# Nanobody replacements against a Paenibacillus DUF4085 family protein

The target is a DUF4085 family protein from Paenibacillus, possibly a single domain of it: MPGEIHSRVQFHDCTVTELLTGEEAVIRFDTSGGFTNMNKLTLIAPEIIKREGEIVGSYWLYQELYRIDNGYELHVLFYGENMPELIVRCEDILAEEE

The starting nanobody, numbered sequentially along its chain rather than by an antibody scheme, is: QVQLVESGGGLAKPGGSLRLSCVATGTIDIVIRMGWYRQAPGKDRELVAEIAPPNKTKYADSVKGRFTISRDDAKNAVYLQMSDLKSEDTAVYYCNINIARRYRRSFEQYSYWGQGTRVTVSS

Structure prediction before any mutation:
């Protein structure tokens, strides 16, 4: 359903406060400028394809989300110094309010 | 290909007002920012005002409190409301748009400029 996956990735205009990579990738947000109360995004079984620029402190400007054989590929362009980018393949995407 | 069409320049007296408009047409993918720059004779081009999504603005110190930038996303337009004009505001005003376009696994940035609209403030 379009609403299900879109509801998980609705961070337009949210400022990134933390980006942690490891067995999961975790992104935390200040959502005061955005359209969601969900302030934590978790990418399951992540593969970082591209991570450029200073993502923490930037805000989520634009995204593309592709369904692939074993999950998703998320592409994000951030607004900030040098226009940071992130491309991650993952098996699943979880959004939470902490 | 992006084209910018400016309008609204002209002659004003000190203390007067003008409203500049700029409409972008063509293939406009991701708007990073739009803005106004100006260049007076014998001087370098300088930023006047810029606006980025969602509504983040930046103004030159010399125009704060007098000028207001705004945008209309449906028209891909940016406006500069100029109030309390001074002789030192005399310049050619240029519209600028910065966009991003997807190319493979990258977002490439492009900058486009208008031809300029002249503003003259004199007694």
């Amino acid at each position: 359903m379009p609403g299900e996956i879109h509801s998980r990735v609705q961070f337009h205009d949210c400022t990134v406060t933390e980006l942690l990579t490891g067995e999961e990738a975790v992104i935390r947000f200040d959502t005061s400028g955005g359209f969601t109360n969900m302030n934590k995004l978790t990418l399951i079984a992540p593969e970082i394809i591209k991570r450029e620029g200073e993502i923490v402190g930037s805000y989520w400007l634009y995204q593309e989300l592709y369904r692939i054989d074993n999950g998703y590929e998320l592409h994000v362009l951030f607004y900030g110094e040098n226009m940071p980018e992130l491309i991650v393949r993952c098996e699943d995407i979880l959004a939470e309010e902490e | 290909q992006v084209q910018l069409v400016e309008s609204g320049g002209g002659l004003a007296k000190p203390g007067g007002s003008l409203r500049l408009s700029c409409v972008a047409t063509g293939t406009i993918d991701i708007v990073i920012r739009m803005g106004w720059y100006r260049q007076a004779p014998g001087k370098d081009r300088e930023l006047v005002a810029e606006i980025a999504p969602p509504n983040k603005t930046k103004y030159a110190d010399s125009v704060k409190g007098r000028f207001t930038i705004s945008r209309d996303d449906a028209k891909n337009a940016v406006y500069l409301q100029m109030s309390d004009l001074k002789s030192e505001d005399t310049a050619v005003y240029y519209c600028n748009i910065n966009i991003a376009r997807r190319y493979r696994r990258s977002f490439e940035q492009y900058s486009y400029w208008g031809q300029g609209t002249r503003v003259t403030v004199s007694s």

All structures and binding effects here are computed, and only experiments could confirm them.

## F107R

F107R, in CDR3, is predicted to diminish binding relative to the starting sequence, which is the initial working design. The binder's Phe107 rests against target Tyr62, Leu77 and Glu85, with a backbone hydrogen bond to Glu85. With arginine, the nanobody cannot be placed reliably. A flexible, charged chain is probably a poor substitute for a ring on this partly hydrophobic surface.

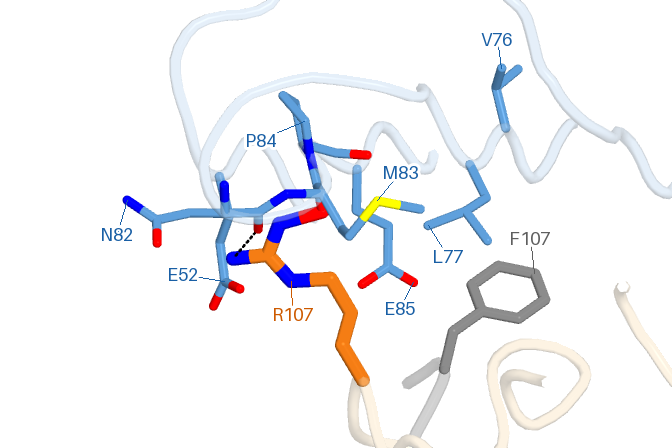
F107R near target Val76, Leu77, Met83 and Glu85, with the old side chain gray, the new one orange and target residues blue. Only one of the repeated predictions is pictured each time, with dashes for its possible hydrogen bonds; some don't hold up in repeat predictions, and the text doesn't count them.

## R102K/F107L

The CDR3 candidate R102K/F107L is less likely to bind, by the model. The binder's Arg102 forms a salt bridge with target Glu64, and both touches and hydrogen-bonds to target His75. Lysine keeps the charge but has fewer hydrogen-bond donors, while leucine removes the ring at 107. No dependable pose emerges, and either replacement could be responsible.

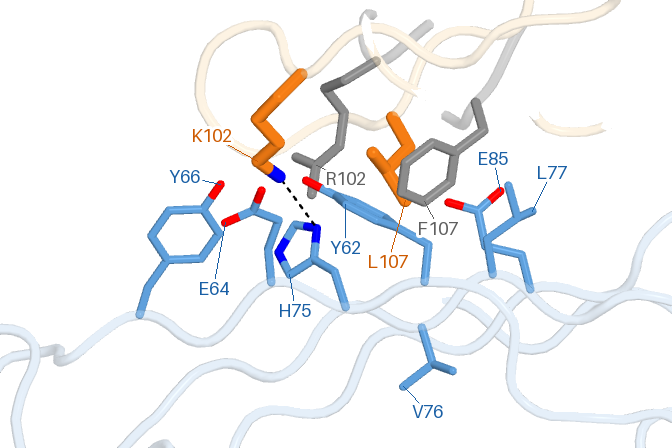
R102K/F107L beside target Tyr62, Glu64, His75, Leu77 and Glu85.

## K56G/F107L

With K56G/F107L, predicted affinity decreases. Glycine removes the CDR2 side chain that lies against target Tyr59, and leucine again replaces the binder's Phe107. The resulting pose is uncertain. Sharing F107L with the previous candidate casts suspicion on leucine, although neither pair isolates it.

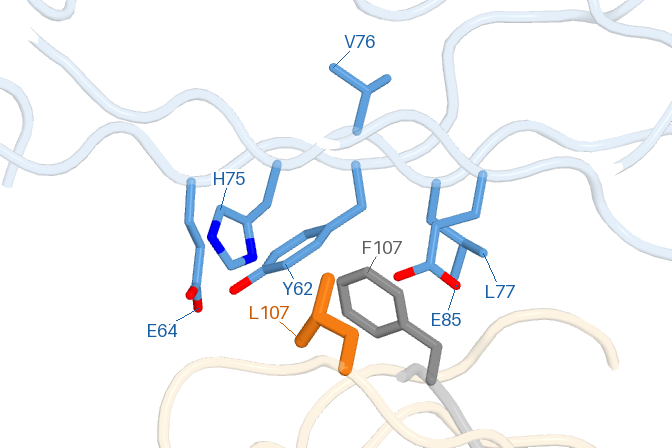
F107L among target Tyr62, Glu64, His75, Val76, Leu77 and Glu85.

## P54S/F107Y

P54S/F107Y is predicted to be damaging, and the starting design stays in place. The binder's Pro54, in CDR2, sits against target Asp13 and Tyr59. Serine offers less nonpolar surface and may loosen the loop, while tyrosine keeps the ring at 107 and adds a hydroxyl. The complex has no well-defined pose, and the two effects cannot be separated.

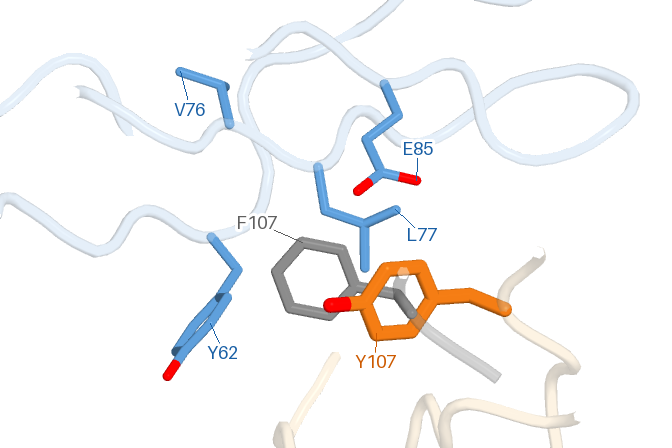
F107Y beside target Tyr62, Val76, Leu77 and Glu85.

## R104W

R104W is predicted to boost binding greatly and becomes the working design. Arg104, in CDR3, has no stable contact with the target, whereas tryptophan lies against target Tyr66, Glu73 and His75. Its broad indole ring probably covers a surface that arginine leaves unused.

Nearby, the binder's Arg102 gives up target His75, gains a hydrogen bond to Tyr62 and settles against Tyr62 and Glu64. The binder's Ser106 loses its hydrogen bond to target Lys50, a cost that the gains appear to outweigh.

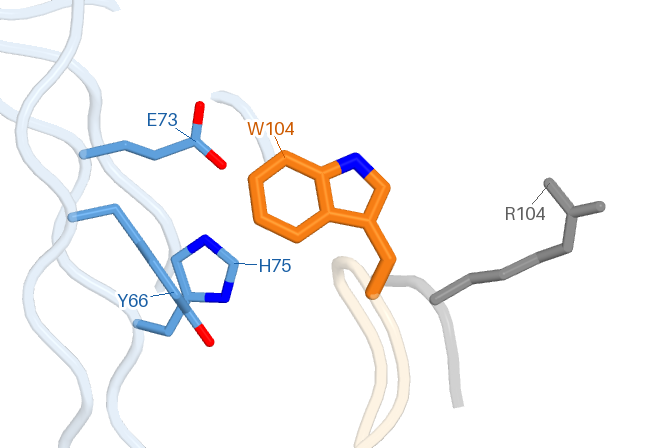
R104W against target Tyr66, Glu73 and His75.

## F107I

The modelled interaction gets much weaker with F107I. In the working design, the binder's Phe107 touches target Tyr62, Val76, Leu77 and Glu85, but the isoleucine candidate finds no reliable placement. Hydrophobicity alone seems insufficient, perhaps because a short, branched side chain cannot span the same surface.

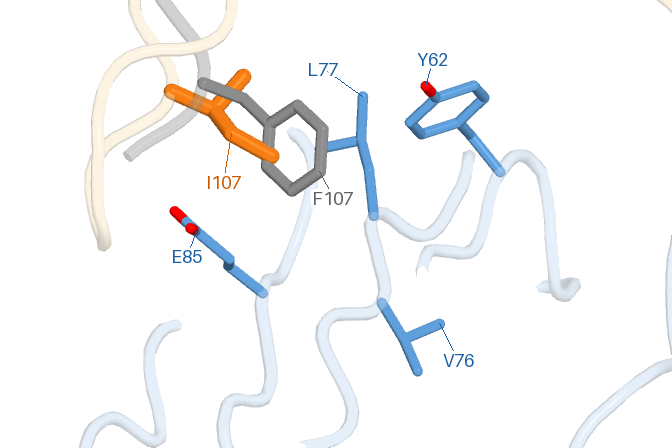
F107I beside target Tyr62, Val76, Leu77 and Glu85.

## W104N

W104N makes the nanobody far less likely to bind, by the model. A small polar amide replaces the indole that covers target Tyr66, Glu73 and His75, and the pose becomes uncertain. Asparagine can form hydrogen bonds, but presumably lacks the area to replace that packing.

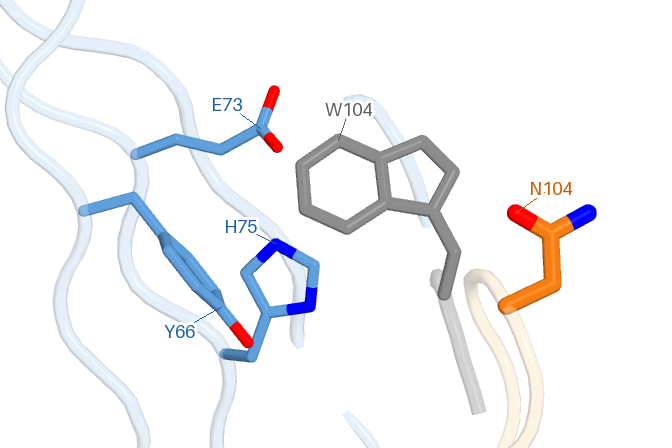
W104N near target Tyr66, Glu73 and His75.

## W104V

Predicted affinity decreases sharply with W104V, which also leaves no trustworthy pose. Valine is nonpolar but much too small to cover target Tyr66, Glu73 and His75 as tryptophan does. Together with the asparagine result, this suggests that size and flat shape matter at binder position 104.

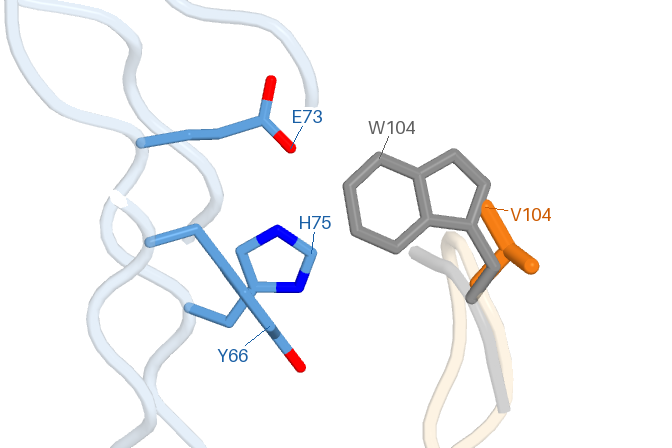
W104V near target Tyr66, Glu73 and His75.

## F107L

F107L on its own is predicted to be severely damaging. The binder's ring against target Tyr62, Val76, Leu77 and Glu85 is gone, and no convincing complex remains. Like isoleucine, leucine appears unable to stand in for an aromatic group. It could therefore account for the earlier F107L pairs, though their partner replacements may also contribute.

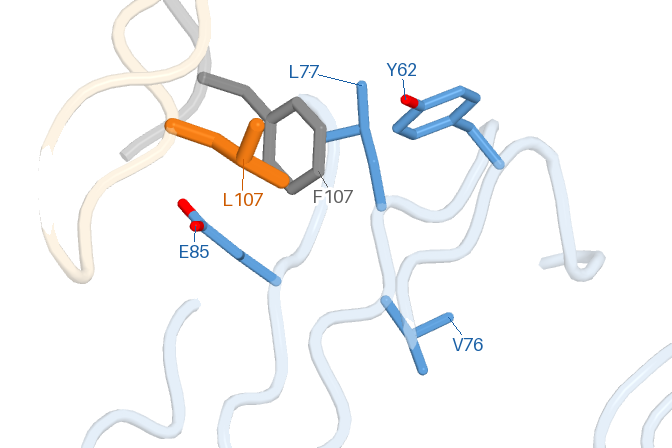
F107L beside target Tyr62, Val76, Leu77 and Glu85.

## R105G/Q109L

R105G/Q109L, both in CDR3, is predicted to diminish binding greatly. The binder's Arg105 lies along target Ile49 and Ile87, makes a backbone hydrogen bond to Lys50 and pairs with Glu73, despite the like charge of nearby target Arg89. The binder's Gln109 touches target Met83. Glycine sacrifices packing and charge and adds flexibility, a plausible cause of the unresolved pose, but leucine's share is unknown.

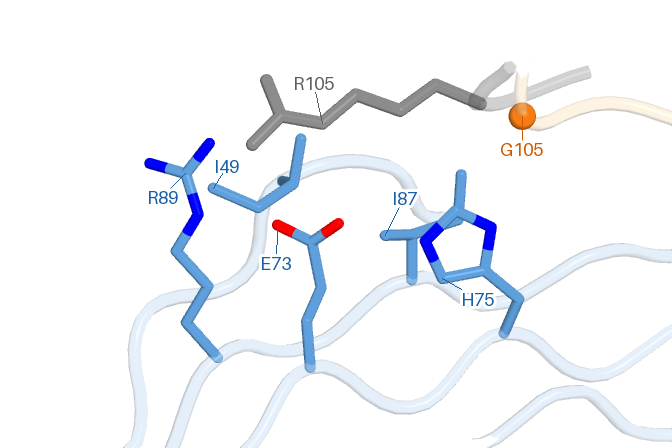
R105G near target Ile49, Glu73, His75, Ile87 and Arg89.

## I30M

With I30M, in CDR1, the modelled interaction gets markedly weaker. The binder's Ile30 nestles against target Leu61, Tyr62 and Leu77, while the methionine candidate cannot be positioned with confidence. Both residues are hydrophobic, so this patch may favor isoleucine's compact, branched shape over a longer, flexible chain.

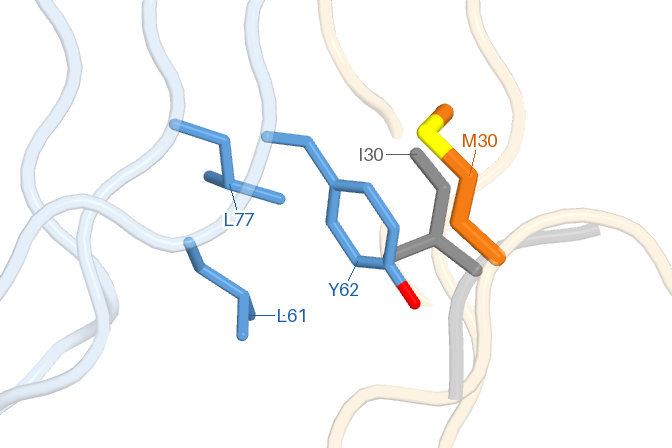
I30M beside target Leu61, Tyr62 and Leu77.

## R33T

R33T is predicted to be tolerated, with essentially no change, and is not carried forward. Arg33, in CDR1, only grazes target Tyr79 and Met83, and threonine just brushes Tyr79. The backbone hydrogen bond from binder Pro53 to target Tyr59 also disappears without an evident net cost. Arginine's charge appears dispensable here.

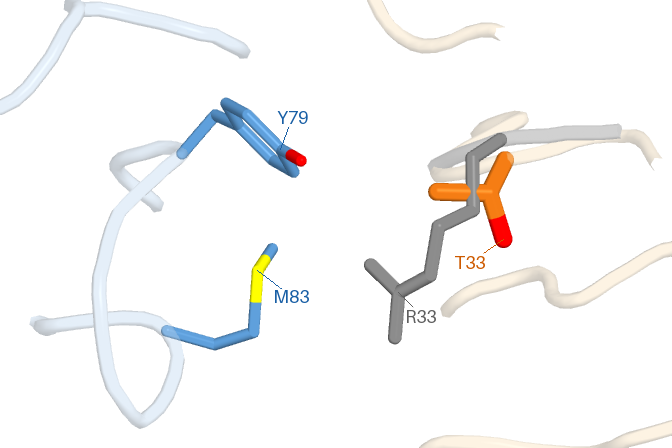
R33T near target Tyr79 and Met83.

## R102Y

Predicted affinity decreases with R102Y. The binder's Arg102 hydrogen-bonds to target Tyr62, forms a salt bridge with Glu64 and rests against both. Tyrosine instead touches target Glu64, Tyr66 and His75, hydrogen-bonding to the latter two, and binder Arg105 gains contact with His75. These new contacts apparently do not make up for losing the charge pair and the link to Tyr62.

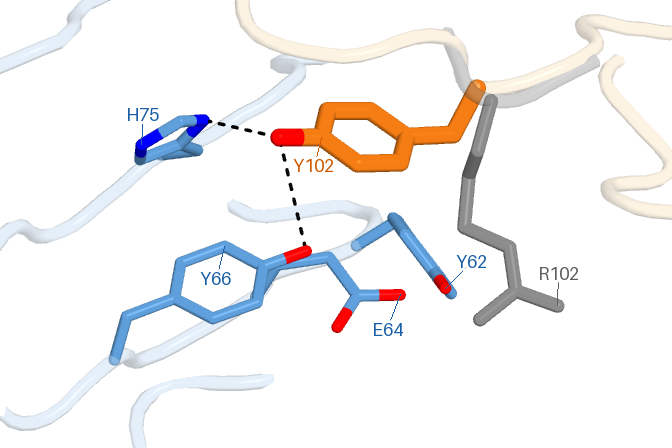
R102Y among target Tyr62, Glu64, Tyr66 and His75.

## R33Y

R33Y leaves the nanobody less likely to bind, by the model. The binder's arginine makes only glancing contact with target Tyr79 and Met83, and tyrosine merely skims Tyr79. Since threonine makes a similar contact and is tolerated, the contacts do not explain this decline.

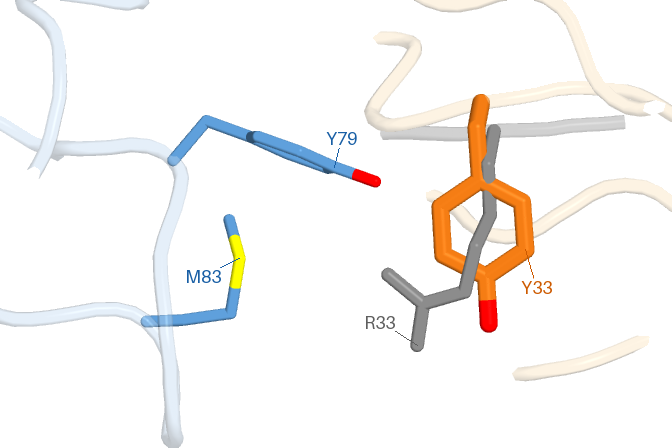
R33Y near target Tyr79 and Met83.

## I30R/P53D

I30R/P53D is predicted to be highly damaging, and yields no reliable pose. The binder's Ile30 contacts target Leu61, Tyr62 and Leu77. Its Pro53, in CDR2, also touches Leu61 and makes a backbone hydrogen bond to target Tyr59. Both replacements bring charge to a largely nonpolar patch, which is probably costly, but neither can be singled out.

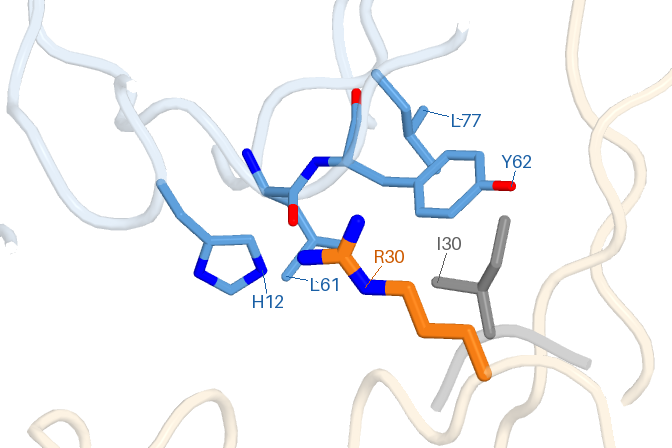
I30R, laid onto the earlier design's pose, near target His12, Leu61, Tyr62 and Leu77.

## F107Y/Q109K

F107Y/Q109K is predicted to be advantageous and joins R104W in the working design. The binder's Tyr107 retains the ring contacts with target Tyr62, Leu77 and Glu85, leaves Val76, and reaches His75 and Glu64, hydrogen-bonding to Glu64. The binder's Lys109 keeps glutamine's contact with target Met83 and adds a salt bridge to Glu85.

Each replacement appears to preserve packing while supplying a partner for an acidic side chain, so the credit belongs to the pair. The earlier decline with P54S/F107Y may reflect the serine or the different background, which lacks Trp104 and Lys109.

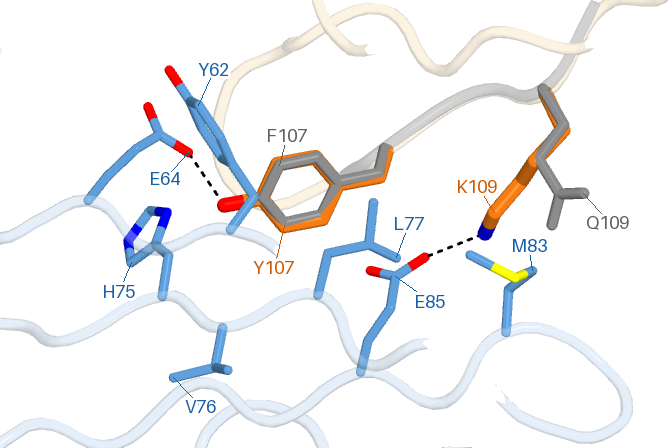
F107Y/Q109K beside target Tyr62, Glu64, His75, Leu77, Met83 and Glu85.

## W104G

The modelled interaction gets far weaker with W104G. In the working design, the binder's Trp104 reaches target Met1 and Pro2 as well as Tyr66, Glu73 and His75. Glycine has no side chain to offer them, and the pose is no longer well defined. The additions at 107 and 109 evidently cannot compensate for the missing indole.

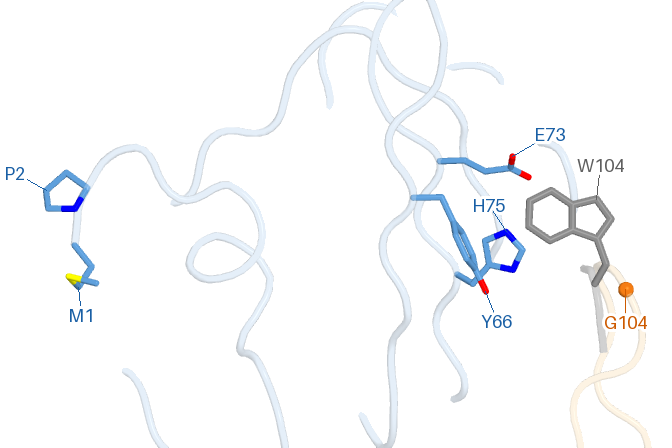
W104G near target Met1, Pro2, Tyr66, Glu73 and His75.

## D29M/I32L

Predicted affinity decreases steeply with the CDR1 pair D29M/I32L. The binder's Asp29 has no lasting target contact, and methionine only brushes target Tyr62. The binder's Ile32 rests on target Tyr79 and Met83, whereas leucine keeps only Met83.

Elsewhere, binder Arg33 gains a hydrogen bond to target Tyr79, binder Arg102 abandons target Tyr62 for a hydrogen bond to Tyr66, and binder Tyr107 loses its hydrogen bond to target Glu64. The disturbance thus seems to spread into CDR3, though which replacement causes it is unresolved.

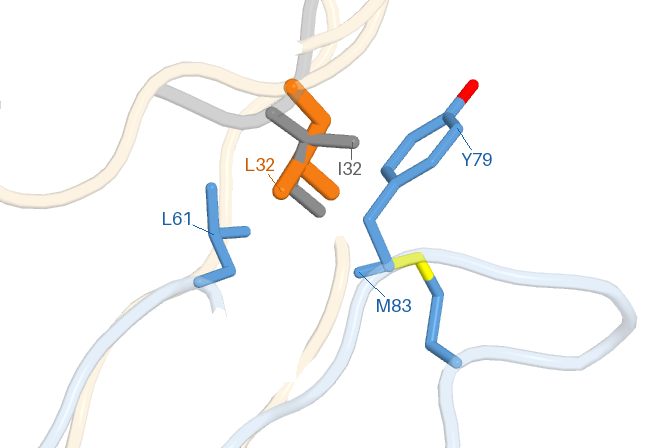
I32L near target Leu61, Tyr79 and Met83.

## W104G/Y107F

W104G/Y107F is predicted to diminish binding severely, so the working design stands. The binder loses both the indole that spans target Met1, Pro2, Tyr66, Glu73 and His75 and the hydroxyl available to target Glu64. No credible pose remains. Because W104G alone already causes a large decline, this candidate says little about the hydroxyl's value.

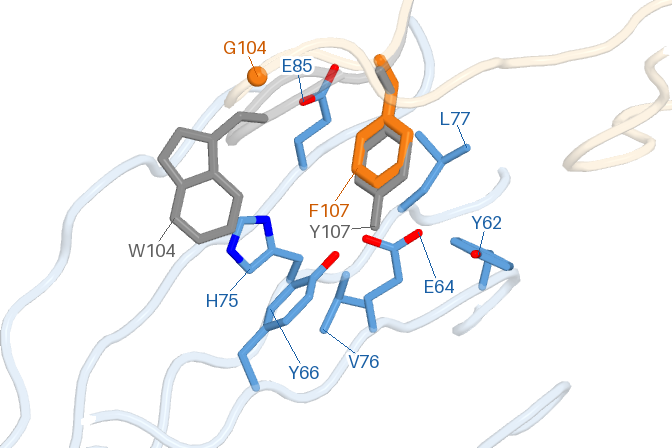
W104G/Y107F among target Tyr62, Glu64, Tyr66, His75, Leu77 and Glu85.

## The final design and what the target favors

The best design overall carries R104W/F107Y/Q109K. It is far more likely to bind than the starting nanobody, by the model, although confidence in its interface is only moderate.

Its sequence is: QVQLVESGGGLAKPGGSLRLSCVATGTIDIVIRMGWYRQAPGKDRELVAEIAPPNKTKYADSVKGRFTISRDDAKNAVYLQMSDLKSEDTAVYYCNINIARRYWRSYEKYSYWGQGTRVTVSS

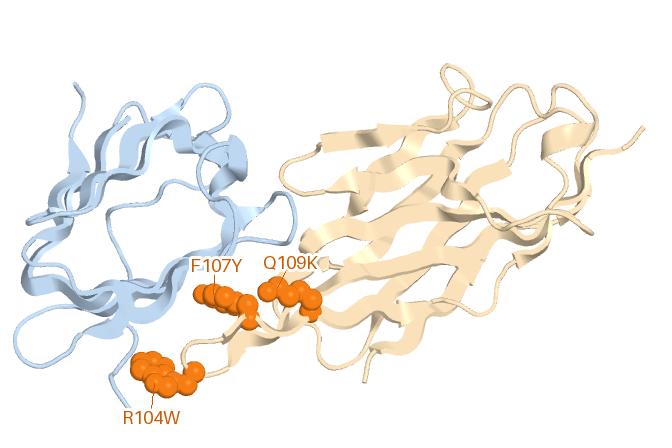
The whole final complex, with the target pale blue, the binder pale orange and the side chains that differ from the start as orange spheres.

The predictions favor an interface carried by aromatic side chains in CDR3. Binder position 104 prefers tryptophan over the target surface formed by Tyr66, Glu73 and His75. Position 107 prefers an aromatic ring against target Tyr62 and Leu77, with tyrosine the best choice seen when accompanied by Lys109.

Around these rings, the modelled complex matches positive binder residues to target glutamates: Arg102 to Glu4 and Glu64, Arg105 to Glu73, and Lys109 to Glu85. Only the arginine at 102 is supported by a single replacement.

In CDR1 and CDR2, the predictions favor keeping compact nonpolar side chains: Ile30 by target Tyr62, Ile32 by Tyr79 and Met83, Ala52 by Tyr79, and Pro53 and Pro54 around Tyr59 and Leu61. Of these, only Ile30 is tested alone. Binder position 33 is peripheral, accepting threonine but faring worse with tyrosine.

The predictions argue against small residues at 104, aliphatic residues or arginine at 107, tyrosine at 102 and methionine at 30. On this target, even an exchange of one hydrophobic residue for another can carry a large predicted cost, so shape deserves as much care as polarity.